# A nanobody against a DNA-entry nuclease

The target, DNA-entry nuclease from *Heyndrickxia oleronia* (possibly a single domain of it): MEEQVVYDKLGRMKYNPEFHENHNKPYTTKEIAYICKNFKVMPIKTLALSVGRTENAVRYLVDRLKRDDLFDFYLKHEL

The starting binder, a 116-residue nanobody: QVQLVESGGGLVRTGGSLRLSCAASGSIYGSLVFKWYRQAPGLQREWIATINPEGITYYASSVEGRFTGSRENEETVYLYLNNLEPEDTAVYYCEVFLIGRVEYYWGQGTQVTVSS

Modelled complex:
């Protein structure tokens, strides 16, 4: 059976192992810095796929980083 | 899982000092952000300090100049409470944010009571 891509009510791809190989794996420091550096310049769907995670997971991470004043910290981090 | 244990609370007179500690243990991965909160009876929990992964500290205006946070190591932080006043009476809580897992854990709290 061919695997079907499923979307939530906001049009975001739900977890799919073919696309989200890093789902629920801890983020590394380099990965977080990469996400922060590209968040404003790369479409979120593209960014999420590039790190093998759902769009919702990446949005949640960024939201938490901004809440805790860590976004700029990682934005400046050397890769 | 991660466990947090606060300690160091107690009864102290106005003008006194205490040192609170928060120790994280268990399945710790990556960098940690520690935050201190307090909650007096009948009030909402109030943020009072943040200690980031590099040990840089931030304070609420209500405690700045009197309280000092420090990081002992990656898993343990202190909060030094100086020039305590009766209005500092509260249960003090530690929160840890496991950045890599985007998870939050809370300790049980430690009681601080400041008498006149």
């Amino acid at each position: 059976m061919e695997e079907q891509v499923v979307y939530d009510k906001l049009g975001r791809m739900k977890y799919n192992p073919e696309f989200h190989e890093n789902h629920n794996k801890p983020y590394t420091t380099k990965e977080i810095a990469y996400i922060c550096k590209n968040f404003k310049v790369m479409p979120i769907k593209t960014l999420a796929l590039s790190v093998g995670r759902t769009e919702n997971a990446v949005r949640y991470l960024v939201d938490r980083l901004k809440r805790d004043d860590l976004f700029d910290f990682y934005l400046k981090h050397e890769l | 899982q991660v466990q947090l244990v606060e300690s160091g609370g107690g009864l102290v007179r106005t003008g006194g000092s205490l040192r609170l500690s928060c120790a994280a243990s268990g399945s710790i991965y990556g960098s940690l952000v520690f935050k201190w909160y307090r909650q007096a009876p009948g009030l909402q929990r109030e943020w009072i300090a943040t200690i980031n992964p590099e040990g840089i500290t931030y304070y609420a205006s209500s405690v700045e100049g009197r309280f000092t946070g420090s990081r002992e190591n990656e898993e343990t932080v202190y909060l030094y409470l100086n020039n305590l006043e009766p209005e500092d009476t509260a249960v003090y809580y530690c929160e840890v944010f496991l950045i890599g897992r985007v998870e939050y854990y809370w300790g049980q709290g430690t009681q601080v009571t400041v008498s006149s």

The site combines a target loop, Pro26 to Thr28, with helical surface that includes Tyr60, Arg64, Asp68, Leu70, Phe73 and Tyr74. The nanobody meets it with all three binding loops, chiefly CDR3. Residues are numbered sequentially along each chain, not by an antibody scheme.

All structures and outcomes here are computed, not measured, and real binding may differ. Each step mutates the parent, meaning the best design so far, and is judged against it.

## 1. Y104F

Is Y104F predicted to improve binding, or is it a liability? It's a liability.

In the parent, CDR3's Tyr104 lies against the target's Arg64 and hydrogen-bonds to its Asp68. Phenylalanine keeps the ring but lacks the hydroxyl, and the variant has no reliable docked structure. The bond to Asp68 probably helps hold the loop in place. The starting design remains the parent.

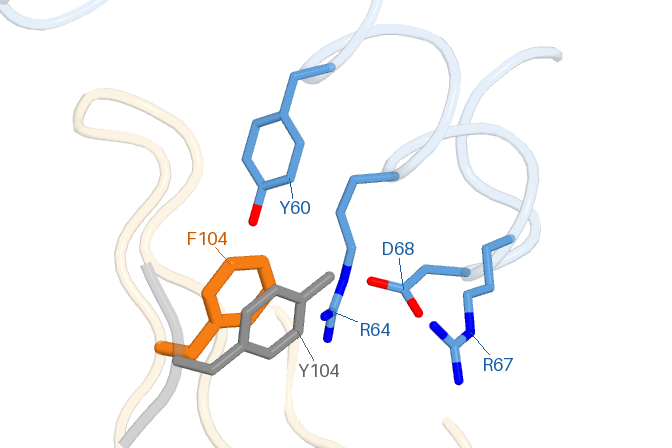
Y104F near the target's Tyr60, Arg64, Arg67 and Asp68, with the old side chain gray, the new one orange and target residues blue. Only one of the repeated predictions is pictured each time, with dashes for its possible hydrogen bonds; the text counts only contacts that most of the models share.

## 2. I56G

Is the I56G variant likely to gain or lose affinity for the target? It is likely to lose affinity.

The binder's Ile56, in CDR2, has no steady contact with the target, so contacts do not explain why the variant's placement becomes uncertain. Glycine may make the loop too flexible. The mutation is dropped.

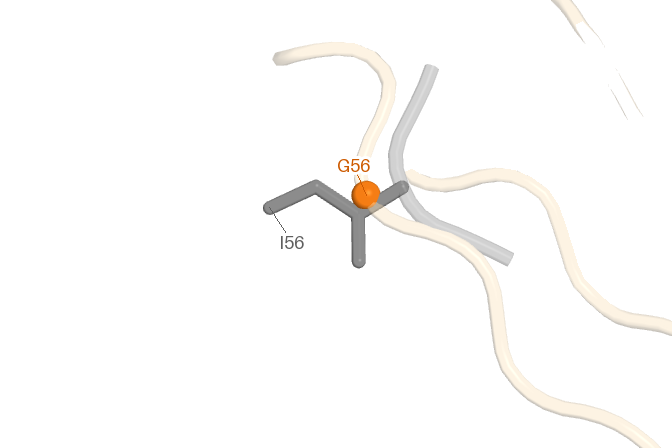
I56G, with no target residue close enough to draw.

## 3. G100Y

Hypothetically, would G100Y make this binder worse at binding the target or better? Worse, by prediction.

Gly100 in CDR3 makes a backbone-to-backbone hydrogen bond with the target's Tyr27. Tyrosine could in principle make the same bond, but no dependable complex emerges. Its ring may be hard to fit so near the target loop. The parent stays.

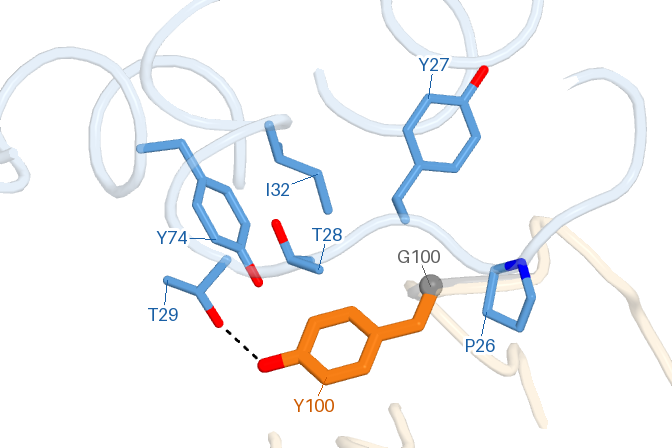
G100Y beside the target's Pro26, Tyr27, Thr28, Thr29, Ile32 and Tyr74.

## 4. Y29W and E54Q

Are Y29W and E54Q together expected to help binding, or are they a liability? They're a liability.

The binder's Tyr29 (CDR1) rests on the target's Pro26, and its Glu54 (CDR2) on the target's Phe73. One mutation enlarges a ring and the other removes a charge. The variant does not dock convincingly, and either could be responsible. Neither is kept.

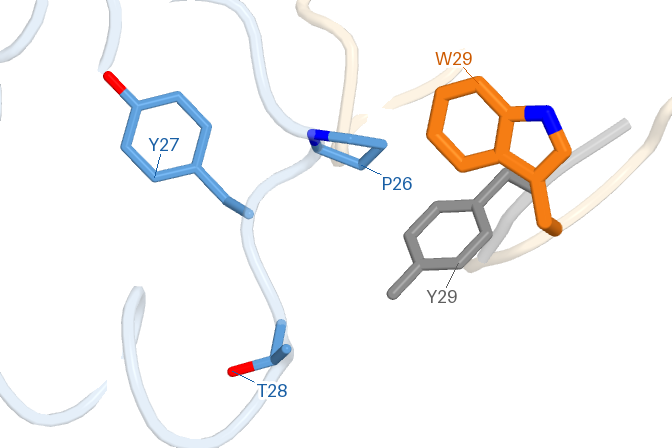
Y29W beside the target's Pro26, Tyr27 and Thr28.

## 5. K35R and V102I

Is the variant with K35R and V102I likely to gain or lose affinity? It is likely to lose it.

The binder's Lys35 forms a salt bridge with the target's Asp68, while Val102 nestles among the target's Tyr27, Tyr60 and Arg64. Both mutations preserve the chemistry but add bulk, and the binding mode becomes uncertain. At least one position may be sensitive to shape. The parent is unchanged.

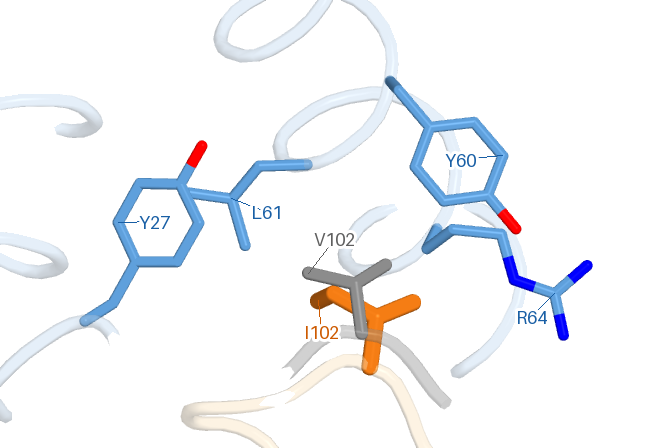
V102I among the target's Tyr27, Tyr60, Leu61 and Arg64.

## 6. F97E and G100M

Would F97E with G100M make the predicted binding worse or better? Worse.

Phe97 in CDR3 packs against the target's Asp68 and Leu70. Glutamate would put a negative charge beside an acid and a hydrophobic side chain, a plausible reason why no reliable complex forms. However, methionine also replaces the glycine that bonds to the target's Tyr27, so the blame cannot be assigned. Both are discarded.

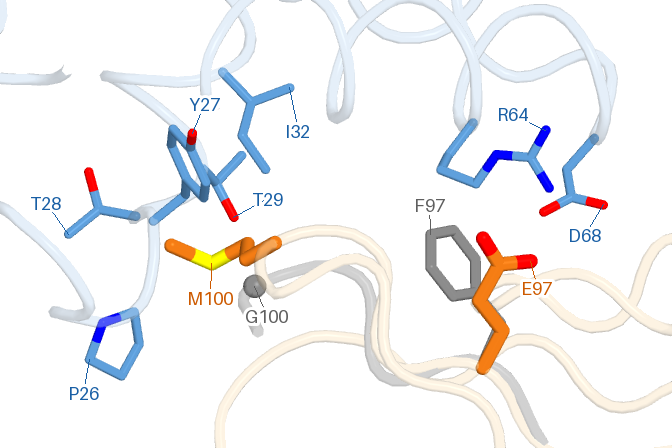
F97E and G100M laid onto the parent's pose, near the target's Pro26, Tyr27, Thr28, Thr29, Ile32, Arg64 and Asp68.

## 7. G100W

Does G100W improve the modelled binding, or is it a liability? It's a liability.

Tryptophan puts the largest side chain where the binder's backbone meets the target's Tyr27. As with tyrosine, the nanobody cannot be placed with confidence, which suggests that large, rigid rings suit this position poorly. The parent keeps its glycine.

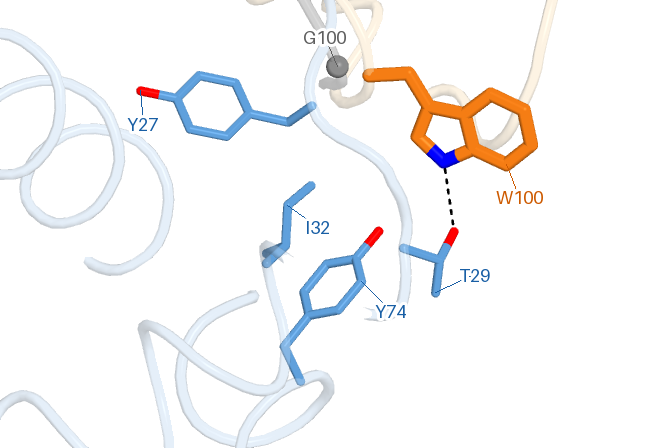
G100W near the target's Tyr27, Thr29, Ile32 and Tyr74.

## 8. V33R

Should the V33R variant be expected to gain or lose affinity? It should lose affinity.

Val33 in CDR1 touches the target's Leu70. Arginine could conceivably reach the target's Asp68, but no dependable structure supports that. A long, charged side chain probably fits badly against the leucine. The mutation is set aside.

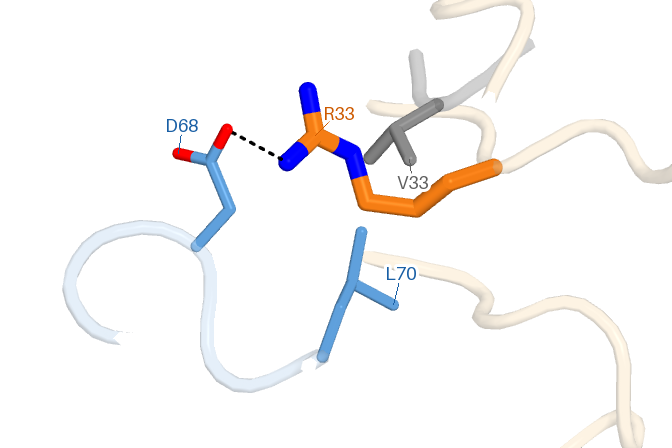
V33R near the target's Asp68 and Leu70.

## 9. Y29W and E54R

Hypothetically, would Y29W with E54R make binding worse or better? The prediction is worse.

The binder again offers a larger ring to the target's Pro26, now with a charge reversal beside the target's Phe73, and again its placement is uncertain. Trp29 is shared with step 4, which makes it a suspect, but both variants also lose Glu54. The starting design is still the parent.

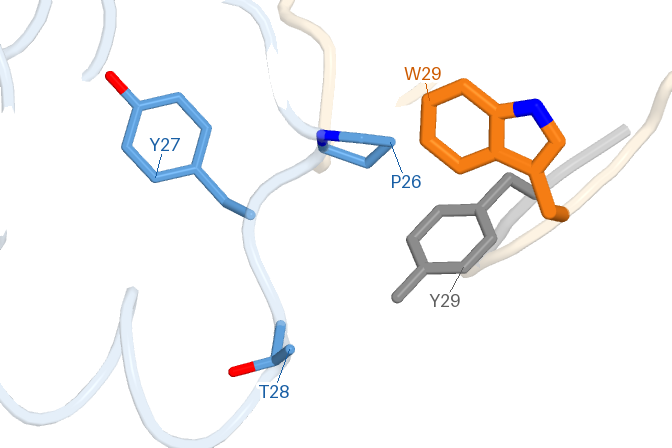
Y29W laid onto the parent's pose, beside the target's Pro26, Tyr27 and Thr28.

## 10. S31D

Is S31D predicted to improve binding, or is it a liability? It improves binding by a large margin.

Ser31 in CDR1 has no steady target contact. Aspartate reaches a little farther and hydrogen-bonds to both Thr29 and Tyr74 of the target. A carboxylate is a good acceptor for such hydroxyl-bearing residues, and bridging the two probably anchors CDR1. The binder's Pro53 also gains a contact with the target's Phe73. This variant becomes the parent.

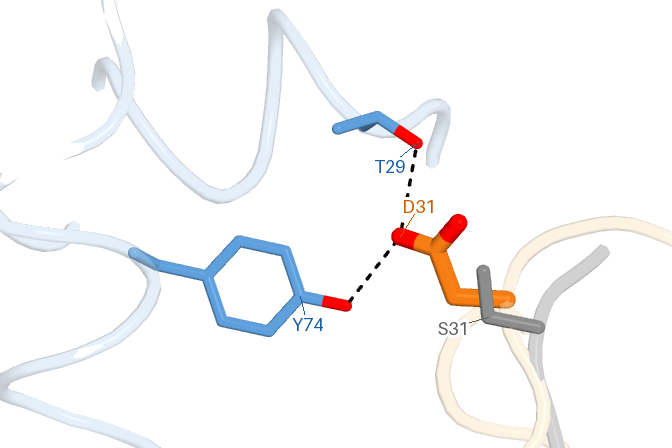
S31D with the target's Thr29 and Tyr74.

## 11. G100E

Is the G100E variant likely to gain or lose affinity? It is likely to lose a great deal.

Even with Asp31 in the binder, the complex is no longer reliably modelled. Glutamate brings a charge to the backbone contact with the target's Tyr27, near the hydrophobic Ile32, where shedding water may be costly. The S31D design remains the parent.

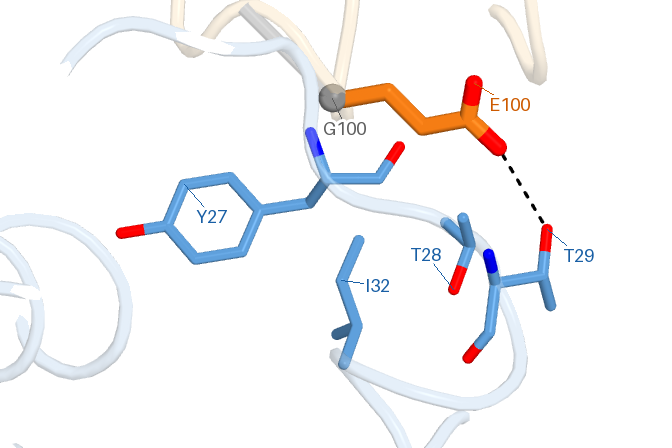
G100E near the target's Tyr27, Thr28, Thr29 and Ile32.

## 12. N52F and G100L

Would N52F with G100L make the computed binding worse or better? Much worse.

Asn52 in CDR2 only grazes the target's Phe73, and Gly100 supplies the backbone bond to the target's Tyr27. Both positions gain hydrophobic bulk, and no convincing docked structure results. This step alone cannot show which mutation is at fault. The parent stays.

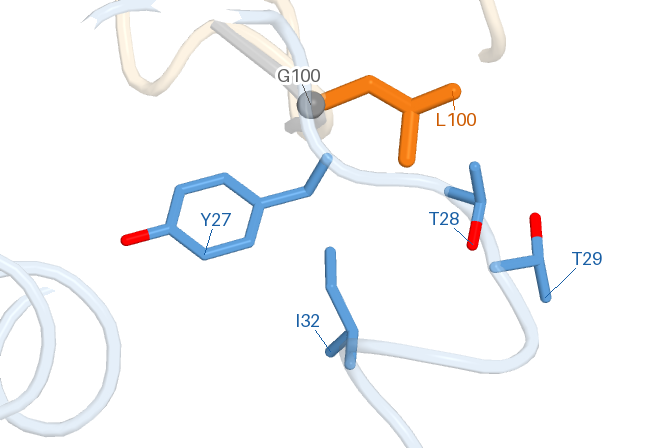
G100L near the target's Tyr27, Thr28, Thr29 and Ile32.

## 13. I56E

Is I56E expected to improve binding, or is it a liability? Neither; it's about neutral.

Neither isoleucine nor glutamate at binder position 56 contacts the target steadily, so the new charge probably faces solvent. Isoleucine is evidently not required in this parent, which fits the idea that the trouble in step 2 lay with glycine. With no gain, the mutation is not kept.

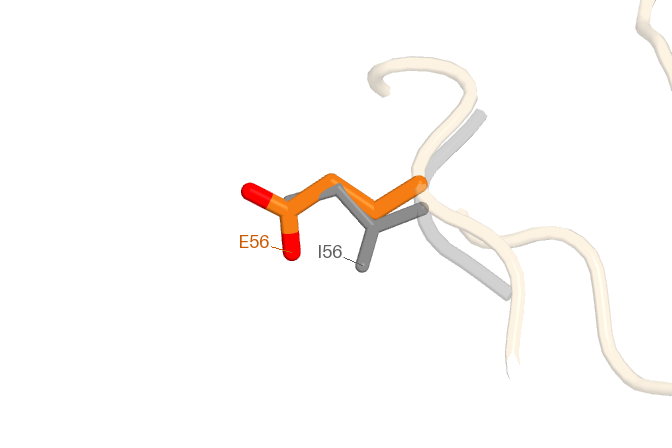
I56E, with no target residue within drawing range.

## 14. V33N and G100L

Is the variant with V33N and G100L likely to gain or lose affinity? It is likely to gain affinity.

The binder's Asn33, close to valine in size, still touches the target's Leu70. Leu100 keeps the backbone bond to the target's Tyr27 and adds packing against Tyr27 and Thr28, although the binder's Phe97 loses its contact with the target's Asp68.

Position 100 can therefore hold a side chain. Uncharged and smaller than the aromatic rings, leucine may fit where they and glutamate do not. The extra packing is a plausible source of the gain, but neither mutation is tested alone. The comparison also casts suspicion on N52F in step 12, unless Leu100 depends on Asn33. Both mutations enter the new parent.

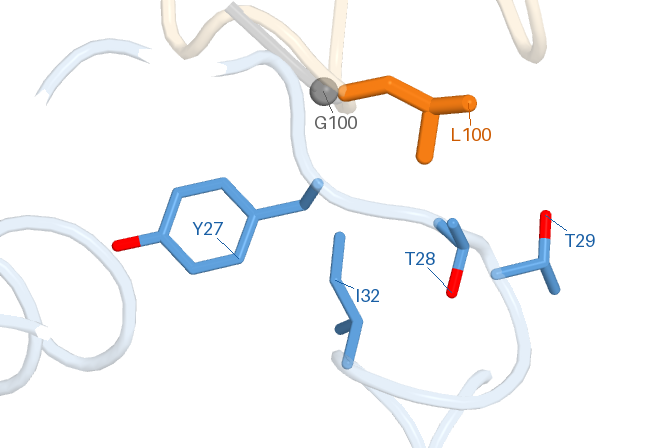
G100L with the target's Tyr27, Thr28, Thr29 and Ile32.

## 15. I28T

Hypothetically, would I28T make this binder worse or better at binding? Better, by prediction.

Position 28 in CDR1 makes no steady target contact before or after, and the neighboring Tyr29 loses its contact with the target's Pro26. The contacts do not explain the gain, though a more polar residue might let the loop settle differently. This variant becomes the parent.

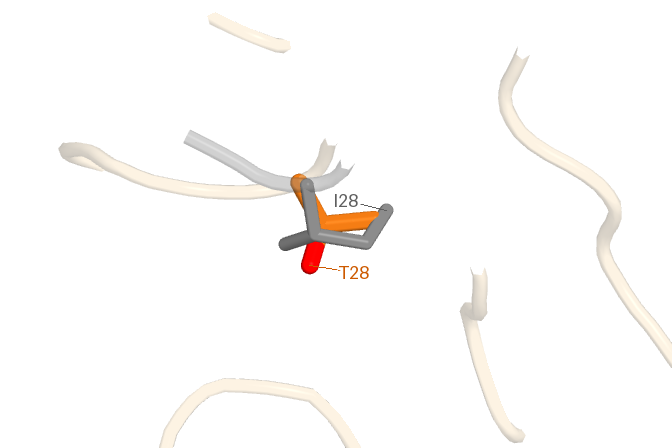
I28T, with no target residue near enough to show.

## 16. E54D and I99L

Are E54D and I99L together predicted to improve binding, or are they a liability? They're a serious liability.

The binder's Asp54 still touches the target's Phe73, and Leu99 still packs on the target's Leu70 and Tyr74, so the contacts leave the drop unexplained. Shortening the acid or moving the hydrophobic branch may spoil the fit, but the two effects cannot be separated. Neither mutation is kept.

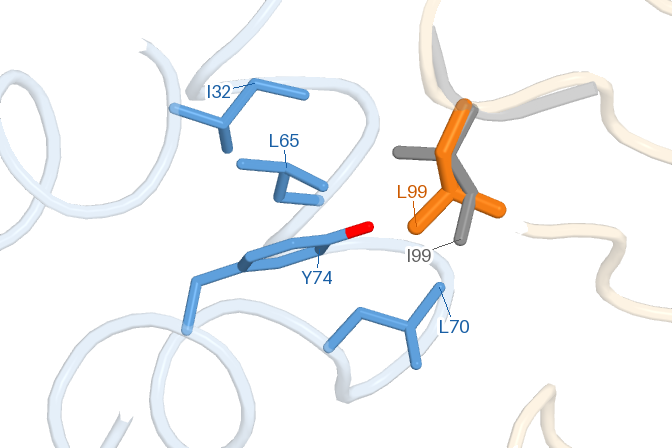
I99L among the target's Ile32, Leu65, Leu70 and Tyr74.

## What this target wants from a binder

The best design comes from step 15 and carries I28T, S31D, V33N and G100L: QVQLVESGGGLVRTGGSLRLSCAASGSTYGDLNFKWYRQAPGLQREWIATINPEGITYYASSVEGRFTGSRENEETVYLYLNNLEPEDTAVYYCEVFLILRVEYYWGQGTQVTVSS

Its interface is modelled with confidence, and it is predicted to bind far better than the starting design.

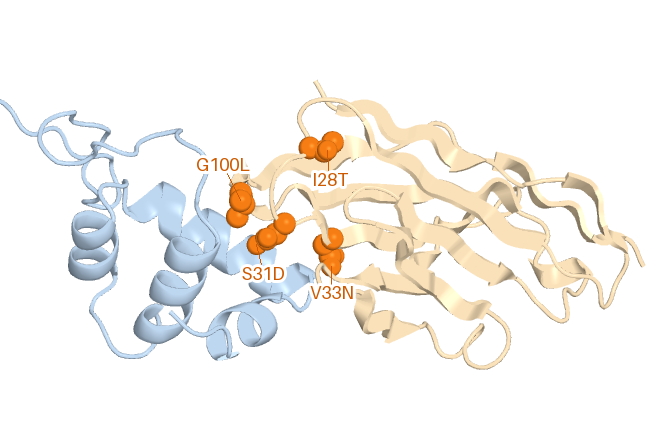
The final complex, with the target pale blue, the binder pale orange and side chains that differ from the start as orange spheres.

The predictions favor well-placed polar anchors. The binder's Asp31, the clearest single gain, bridges the target's Thr29 and Tyr74. Its Lys35 and Tyr104 hold the target's Asp68 through a salt bridge and a hydrogen bond, and the tyrosine hydroxyl appears to matter.

Between these anchors, the favored design has close hydrophobic packing from CDR3. Phe97 meets the target's Arg64 and Leu70, Ile99 its Leu70 and Tyr74, and Val102 its Tyr27, Tyr60 and Arg64. Leu100 combines a backbone bond with packing on the target loop. A compact, uncharged residue at binder position 33 suits the target's Leu70. At the edges, the binder's Pro53 and Glu54 cover the target's Phe73, and Arg101 touches its Pro26. Threonine is favored at binder position 28 despite making no steady contact.

The predictions argue against tyrosine, tryptophan or glutamate at binder position 100, arginine at 33, glycine at 56 and phenylalanine at 104. Trp29, Phe52 and Glu97 are suspect, but appear only alongside other mutations. Even conservative pairs, K35R with V102I and E54D with I99L, weaken predicted binding, so this surface seems to need the shape of a side chain matched as well as its chemistry.